Q: How does an antibody grip a helical surface where charged and polar side chains surround a few hydrophobic ones? The target is PTS cellobiose transporter subunit IIA.

Target sequence: MNYQDKILKVIIHAGNAKSHIYEALHCAKKGDFKKCDEYMESANEEILEAQKIQTSLINKDAEGKNVEISMLLIHSQDHLMTCLSERNLVKEIIDLRKELKLNK

Starting Fv: VH: EVQLVQSGAEVKKPGASVKVSCKASGYNLLDYIMHWVRQAPGQGLEWIGYIDAILGMTTYRRKFQGRVTMTADTSTSTVYMELSSLRSEDTAVYYCARQEVASLSGALDYWGQGTLVTVSS VL: DVQVTQSPSSLSASVGDRVTITCRSSQSFQDSDGDNYLSWYLHKPGKAPQLLIYEVSKRASGVPDRFSGSGSGTDFTLTISSLQPEDFATYYCQQAYKGRITFGQGTKVEIK

Modelled complex:
Amino acid sequence: MNYQDKILKVIIHAGNAKSHIYEALHCAKKGDFKKCDEYMESANEEILEAQKIQTSLINKDAEGKNVEISMLLIHSQDHLMTCLSERNLVKEIIDLRKELKLNK
Amino acid sequence: EVQLVQSGAEVKKPGASVKVSCKASGYNLLDYIMHWVRQAPGQGLEWIGYIDAILGMTTYRRKFQGRVTMTADTSTSTVYMELSSLRSEDTAVYYCARQEVASLSGALDYWGQGTLVTVSS
Amino acid sequence: DVQVTQSPSSLSASVGDRVTITCRSSQSFQDSDGDNYLSWYLHKPGKAPQLLIYEVSKRASGVPDRFSGSGSGTDFTLTISSLQPEDFATYYCQQAYKGRITFGQGTKVEIK
């Protein structure tokens, strides 16, 4: 897999994860916590795939195989980092909604 | 030298919680995903879940969802697994085991010594 | 979820015997890179499990070359070419899919 294909895959996986994160939030608003958990699980799977690719790129740089910095590479990191931030916040919102439902 | 040192054995009553620690040394905790695996008496290895300290992300096997919480303290290179609402069938040796983040196979290349958790009335 | 079935559940063998353990995945997974990967572990009572084989056929550091792994798709094998007294243990295969790990149920190898 060439470097541009890896960069595009990071963008795709991060985008898929973000979509799943907001579907999970939508389900949590409706109280469907089973579907909510399924969407968050799917998001985590996508994020892990993106992390594998990102770490592969970092490891090649540490081995002296320079990875050229490009605007596309920077963009892919922005997608992954914003996705992670949104996931963490949405998870807290979901946990709060679960806690409120248990307290009725 | 790579080491994963776990906290000591625990005895708990049904309904209680247990929190097991796993202190990592000899490598950067942020380069690895930490998994938790248990083995009940006479049973095989059972995966519980993982924590990725870089991402702040956890994933749990569905049977443990809602009862398990994994956390990491990167300042002390320690990960924790807490299991709540304990039952007698939770009696097992609990292991932490690391996976290199870039691993293609998800292989667990180093394991802690194990922590016996006994749940009895 | 992936299920991994290991066979046999136990076996007895003599020192010097060739031993083969099989592992079958319930689904053929190829992630976006097209590969299905599997690992093998050795576990002795009172000790932590030890990685033997990763990425189907690669030996972990310090593992003797009498241990070999092979396979593809859904079918994988661990072979011990000449069983030694220290090889008495339970062996587990392990597969990962999107971060989730599944272990086989184990194969206990007993030395006569």

A: It has to cover exposed carbon while offering partners to the polar groups it takes out of water. All structures and binding effects here are computed predictions, not measurements. Binder residues carry VH or VL, target residues have no prefix, and numbering is sequential along each chain.

Q: What does VL D33L/R100H, in CDR-L1 and CDR-L3, do?

A: It ranks worse than the start. VL R100 forms salt bridges with E41 and E45, while VL D33 only grazes M1. The variant has no reliable pose. Losing the bridges is a plausible cost, but the two edits cannot be separated.

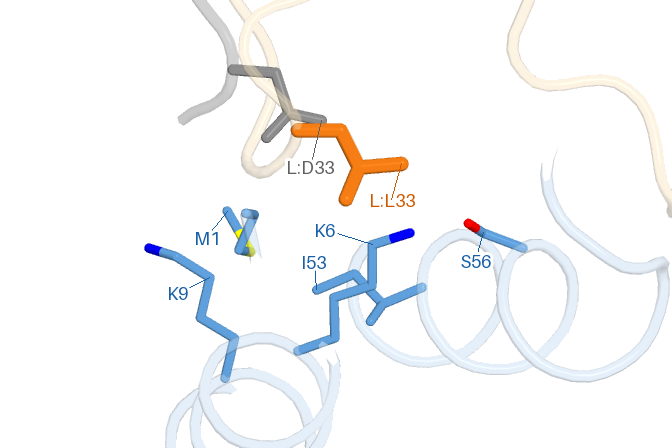
VL D33L near M1, K6, K9, I53 and S56, with the old side chain gray, the new one orange and target residues blue. These views use one predicted model apiece and draw its polar contacts as dashes; the text counts only contacts that most of the models share.

Q: And VL K98H, in CDR-L3?

A: It comes out behind the start in the prediction. Lysine lies against E45, whereas the histidine variant cannot be placed confidently. A shorter, mostly neutral side chain may suit this acidic patch less well.

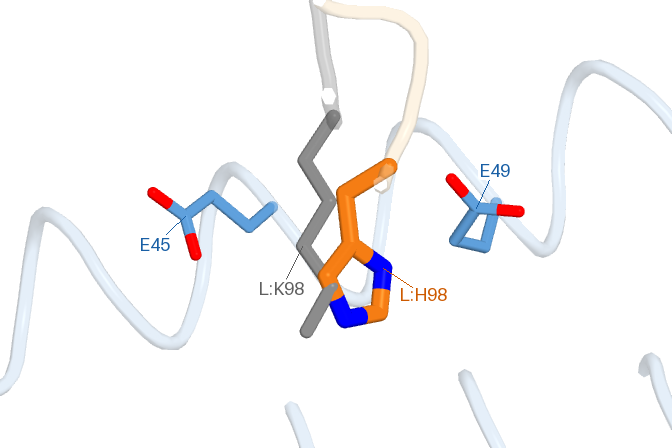
VL K98H beside E45 and E49.

Q: What about VH Q99D, in CDR-H3?

A: It is predicted to strengthen binding and becomes the current lead. Neither side chain steadily touches the target, so the effect looks indirect. VH Y50 and VH L104 gain packing against L48, and VH S103 gains a backbone hydrogen bond to K52, while VH G56 loses one to R87.

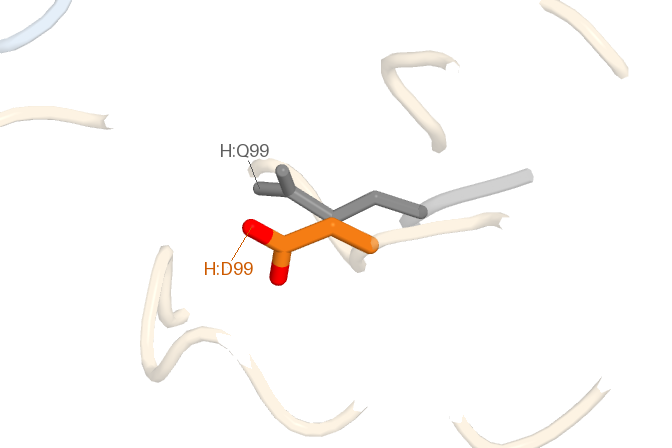
VH Q99D, with no target residue near enough to draw.

Q: How does VH Y50I, in CDR-H2, fare?

A: It ranks far worse than the current lead. Tyrosine rests against L48, and with isoleucine the pose is uncertain. The ring probably offers reach and surface that isoleucine lacks.

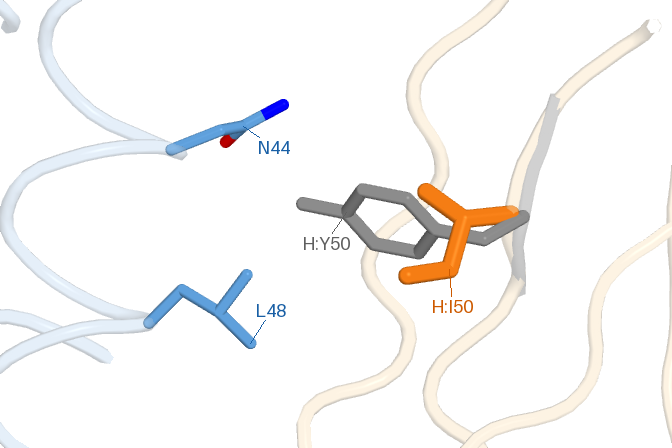
VH Y50I near N44 and L48, with the variant overlaid on the earlier design's pose.

Q: And VH T59L, in the same loop?

A: The modelled interface deteriorates. Threonine brushes E41 and N44, while leucine presses against E41. Putting hydrocarbon beside a carboxylate may displace water without supplying a polar partner.

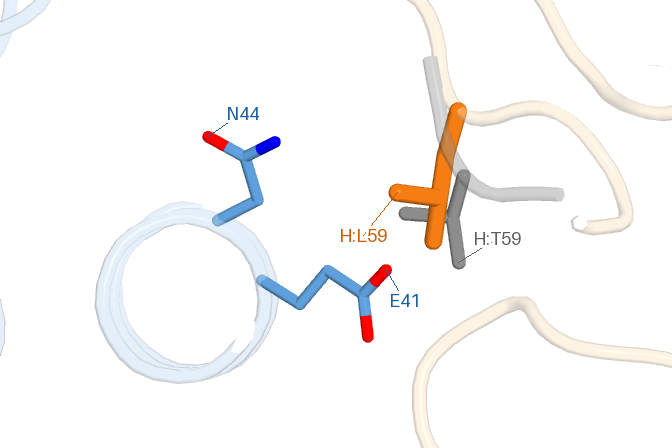
VH T59L beside E41 and N44.

Q: What happens with VL K98I?

A: It is predicted to weaken binding greatly. Lysine's contact with E45 gives way to an unreliable pose. Taken with the histidine variant, this suggests that the position favors a long, flexible, positive side chain.

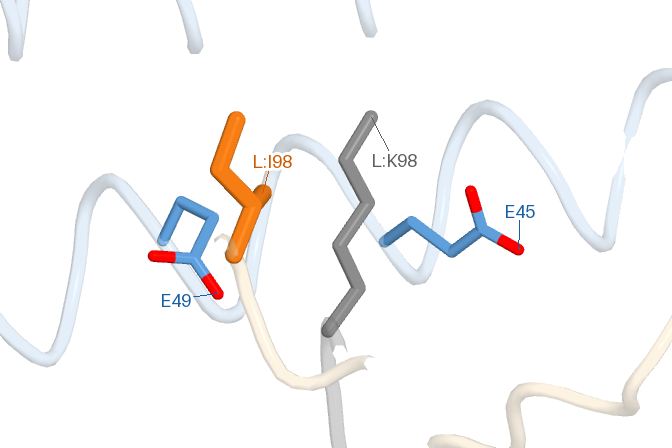
VL K98I beside E45 and E49.

Q: What about VH D52N, in CDR-H2?

A: It ranks worse. Both residues hydrogen-bond to Q51, but VH M57 loses its packing against L48. The neutral amide may make a poorer bond than the carboxylate, or shift the loop.

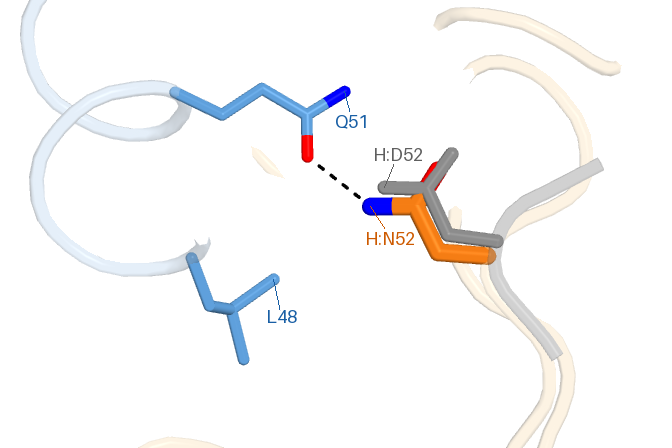
VH D52N near L48 and Q51.

Q: And nearby VH I54K?

A: It comes out ahead in the prediction and joins VH Q99D in the current lead. Isoleucine has no persistent target contact, and lysine only skims Q51 and Q54. Lysine may suit a polar rim, but such light contacts do not explain the gain.

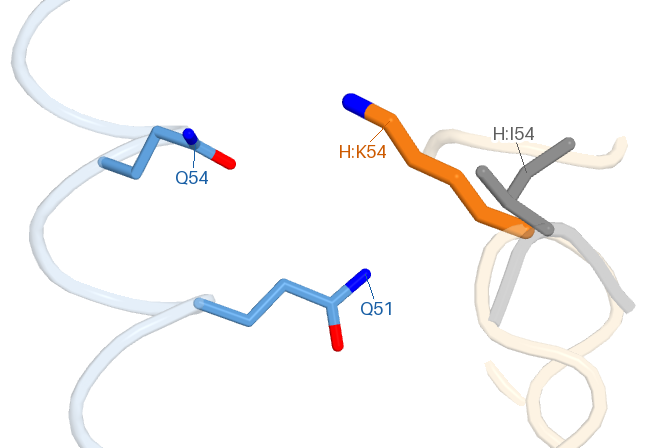
VH I54K near Q51 and Q54.

Q: What does VH I33Y/A102Y, in CDR-H1 and CDR-H3, do?

A: It ranks far worse. In the current lead, VH I33 sits against L48 and VH A102 against T55, but the variant yields no dependable pose. Either tyrosine, or both, could be too bulky.

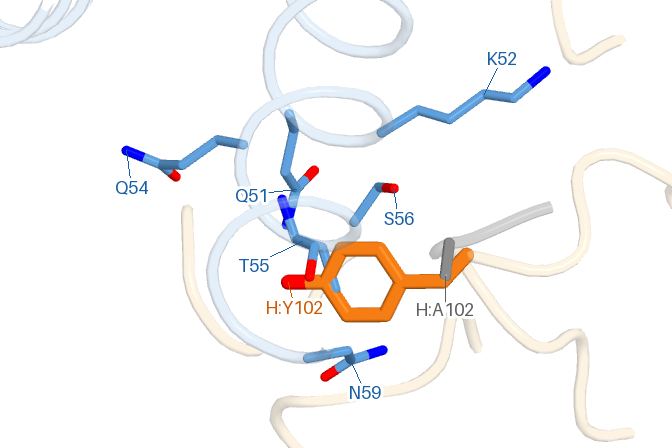
VH A102Y near Q51, K52, Q54, T55, S56 and N59, with the variant overlaid on the earlier design's pose.

Q: How about VL G99Q, in CDR-L3?

A: Predicted binding weakens. Glycine hardly reaches L48, whereas glutamine packs against it and hydrogen-bonds to E49. However, VH S103 loses its backbone bond to K52, so the added side chain may disturb CDR-H3.

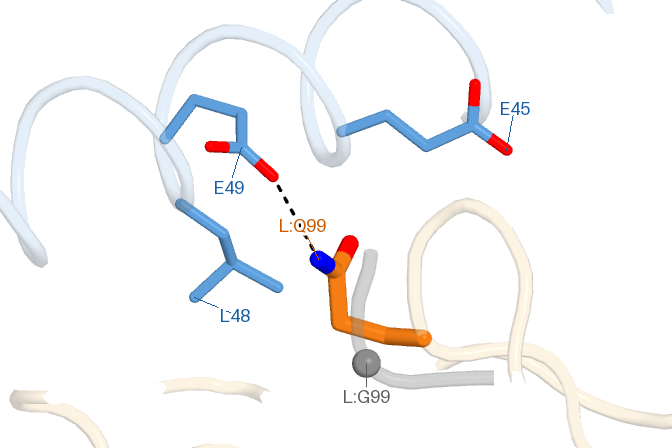
VL G99Q near E45, L48 and E49.

Q: And VH L55T, in CDR-H2?

A: It falls far behind in the prediction. Leucine covers Q51 and L84, and the threonine variant cannot be positioned reliably. A smaller, more polar residue probably cannot replace that hydrophobic contact.

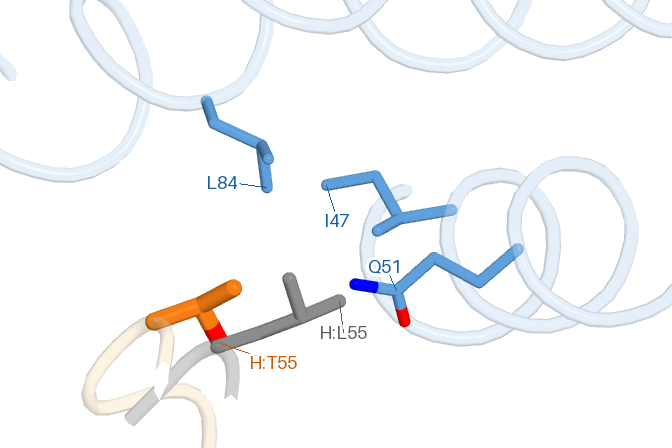
VH L55T near I47, Q51 and L84.

Q: What happens with VH A102D?

A: It ranks worse. Aspartate keeps alanine's contact with T55 and adds a hydrogen bond to N59. The contacts alone do not explain this, though partly burying a charge may cost more than the bond returns.

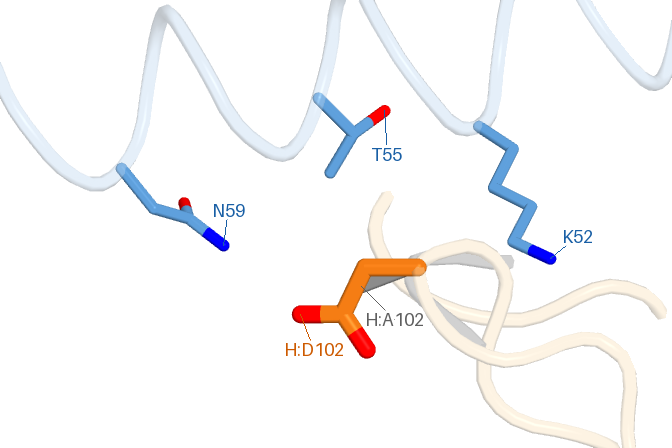
VH A102D near K52, T55 and N59.

Q: What about VH L55I/V101L, in CDR-H2 and CDR-H3?

A: The modelled interface improves greatly, and both edits enter the current lead. VH I55 keeps leucine's packing against Q51 and L84. VH L101 spans Q51 and T55, where valine in the preceding lead packs only against Q51.

Around K52, VH D99 gains a salt bridge and VH E100 a backbone hydrogen bond, while VL Y37 loses its hydrogen bond. VH L104 trades L48 for I53. The longer leucine may reseat CDR-H3, but neither edit can be credited alone.

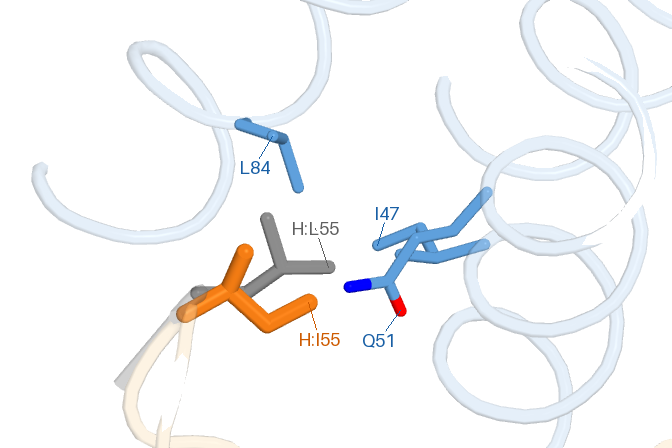
VH L55I near I47, Q51 and L84.

Q: And VH D52S/L104V, in those same loops?

A: It is predicted to weaken binding sharply. Serine loses aspartate's hydrogen bond to Q51, and valine keeps leucine's contact with K52 but not I53. VH I55 also leaves L84, and VH T59 loses a hydrogen bond to N44. Both replacements may be too short, though their separate costs are unknown.

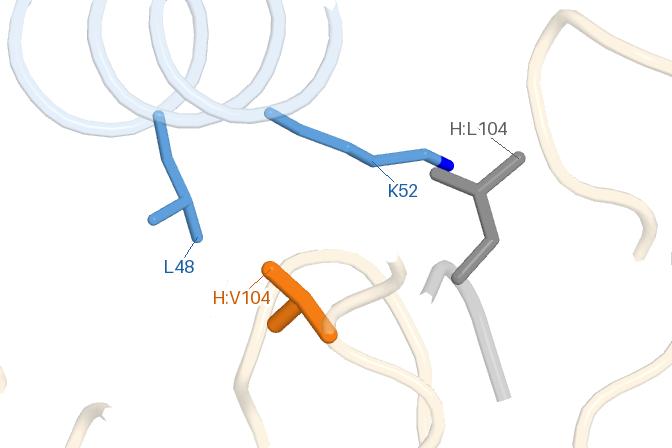
VH L104V near L48 and K52, with the old binder overlaid on the new pose.

Q: How does VH G106D/VL R100Y, in the two CDR3 loops, fare?

A: It comes out behind in the prediction. Aspartate forms a salt bridge with K52, which glycine only grazes. Tyrosine packs against E45 and hydrogen-bonds to it, but arginine's bridges to E41 and E45 disappear. Elsewhere, VL D33 gains contact with K9 and VH E100 loses its backbone bond to K52. The lost pairings may outweigh the new ones, though neither edit is isolated.

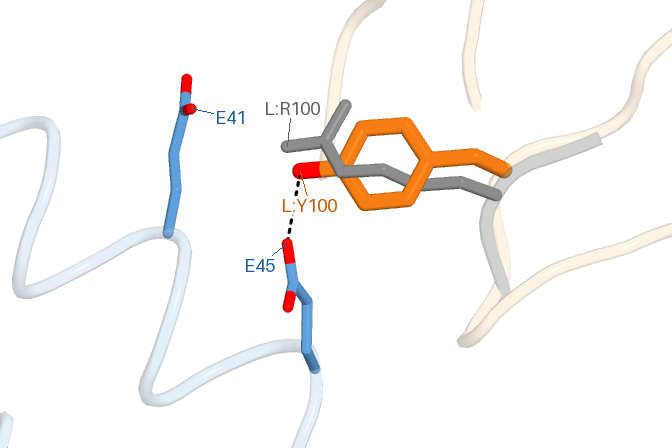
VL R100Y beside E41 and E45.

Q: What does VL G99R do?

A: The modelled interface deteriorates greatly. Unlike glycine, arginine packs against L48 and forms a salt bridge with E49. Yet VH D99 and VH E100 lose their bonds to K52, and VH L104 leaves I53. As with glutamine, a long side chain here seems to gain contacts at the expense of CDR-H3.

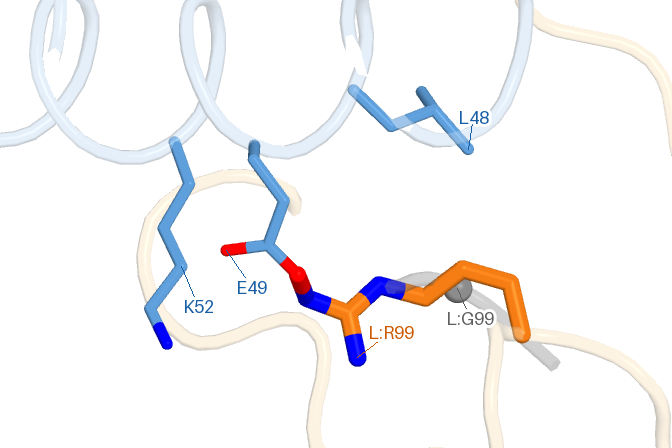
VL G99R near L48, E49 and K52.

Q: Which design ranks best overall?

A: VH I54K/L55I/Q99D/V101L, with VL unchanged. It ranks far better than the start, and its interface is predicted with confidence.

Its sequence: VH: EVQLVQSGAEVKKPGASVKVSCKASGYNLLDYIMHWVRQAPGQGLEWIGYIDAKIGMTTYRRKFQGRVTMTADTSTSTVYMELSSLRSEDTAVYYCARDELASLSGALDYWGQGTLVTVSS VL: DVQVTQSPSSLSASVGDRVTITCRSSQSFQDSDGDNYLSWYLHKPGKAPQLLIYEVSKRASGVPDRFSGSGSGTDFTLTISSLQPEDFATYYCQQAYKGRITFGQGTKVEIK

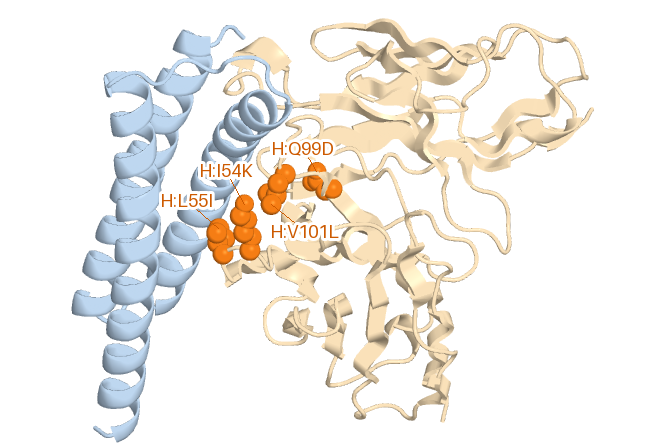
The whole final complex, with the target pale blue, the binder pale orange and side chains that differ from the start as orange spheres.

Q: What does this target want from a binder?

A: The predictions favor hydrophobic cover for L48 from VH I33, aromatic VH Y50 and VH M57, which also lies against N44, I47 and R87. They favor sizeable aliphatic residues alongside: VH I55 against Q51 and L84, VH L101 against Q51 and T55, and VH L104 against K52 and I53.

Around these, they favor complementary charges. VH R62 in the framework pairs with E41, VL R100 with E41 and E45, VL K98 with E46, and VH D99 with K52. Hydrogen bonds complete the modelled fit: VH D52 to Q51, VH T58 and VH T59 to N44, and backbone bonds from VH E100 and VH S103 to K52.

They disfavor stripping positive charge from CDR-L3, shrinking the hydrophobic contacts, or enlarging VL G99 and VH A102. An added hydrogen bond or salt bridge is not enough to improve a design's ranking, particularly when CDR-H3 loses part of its hold on K52.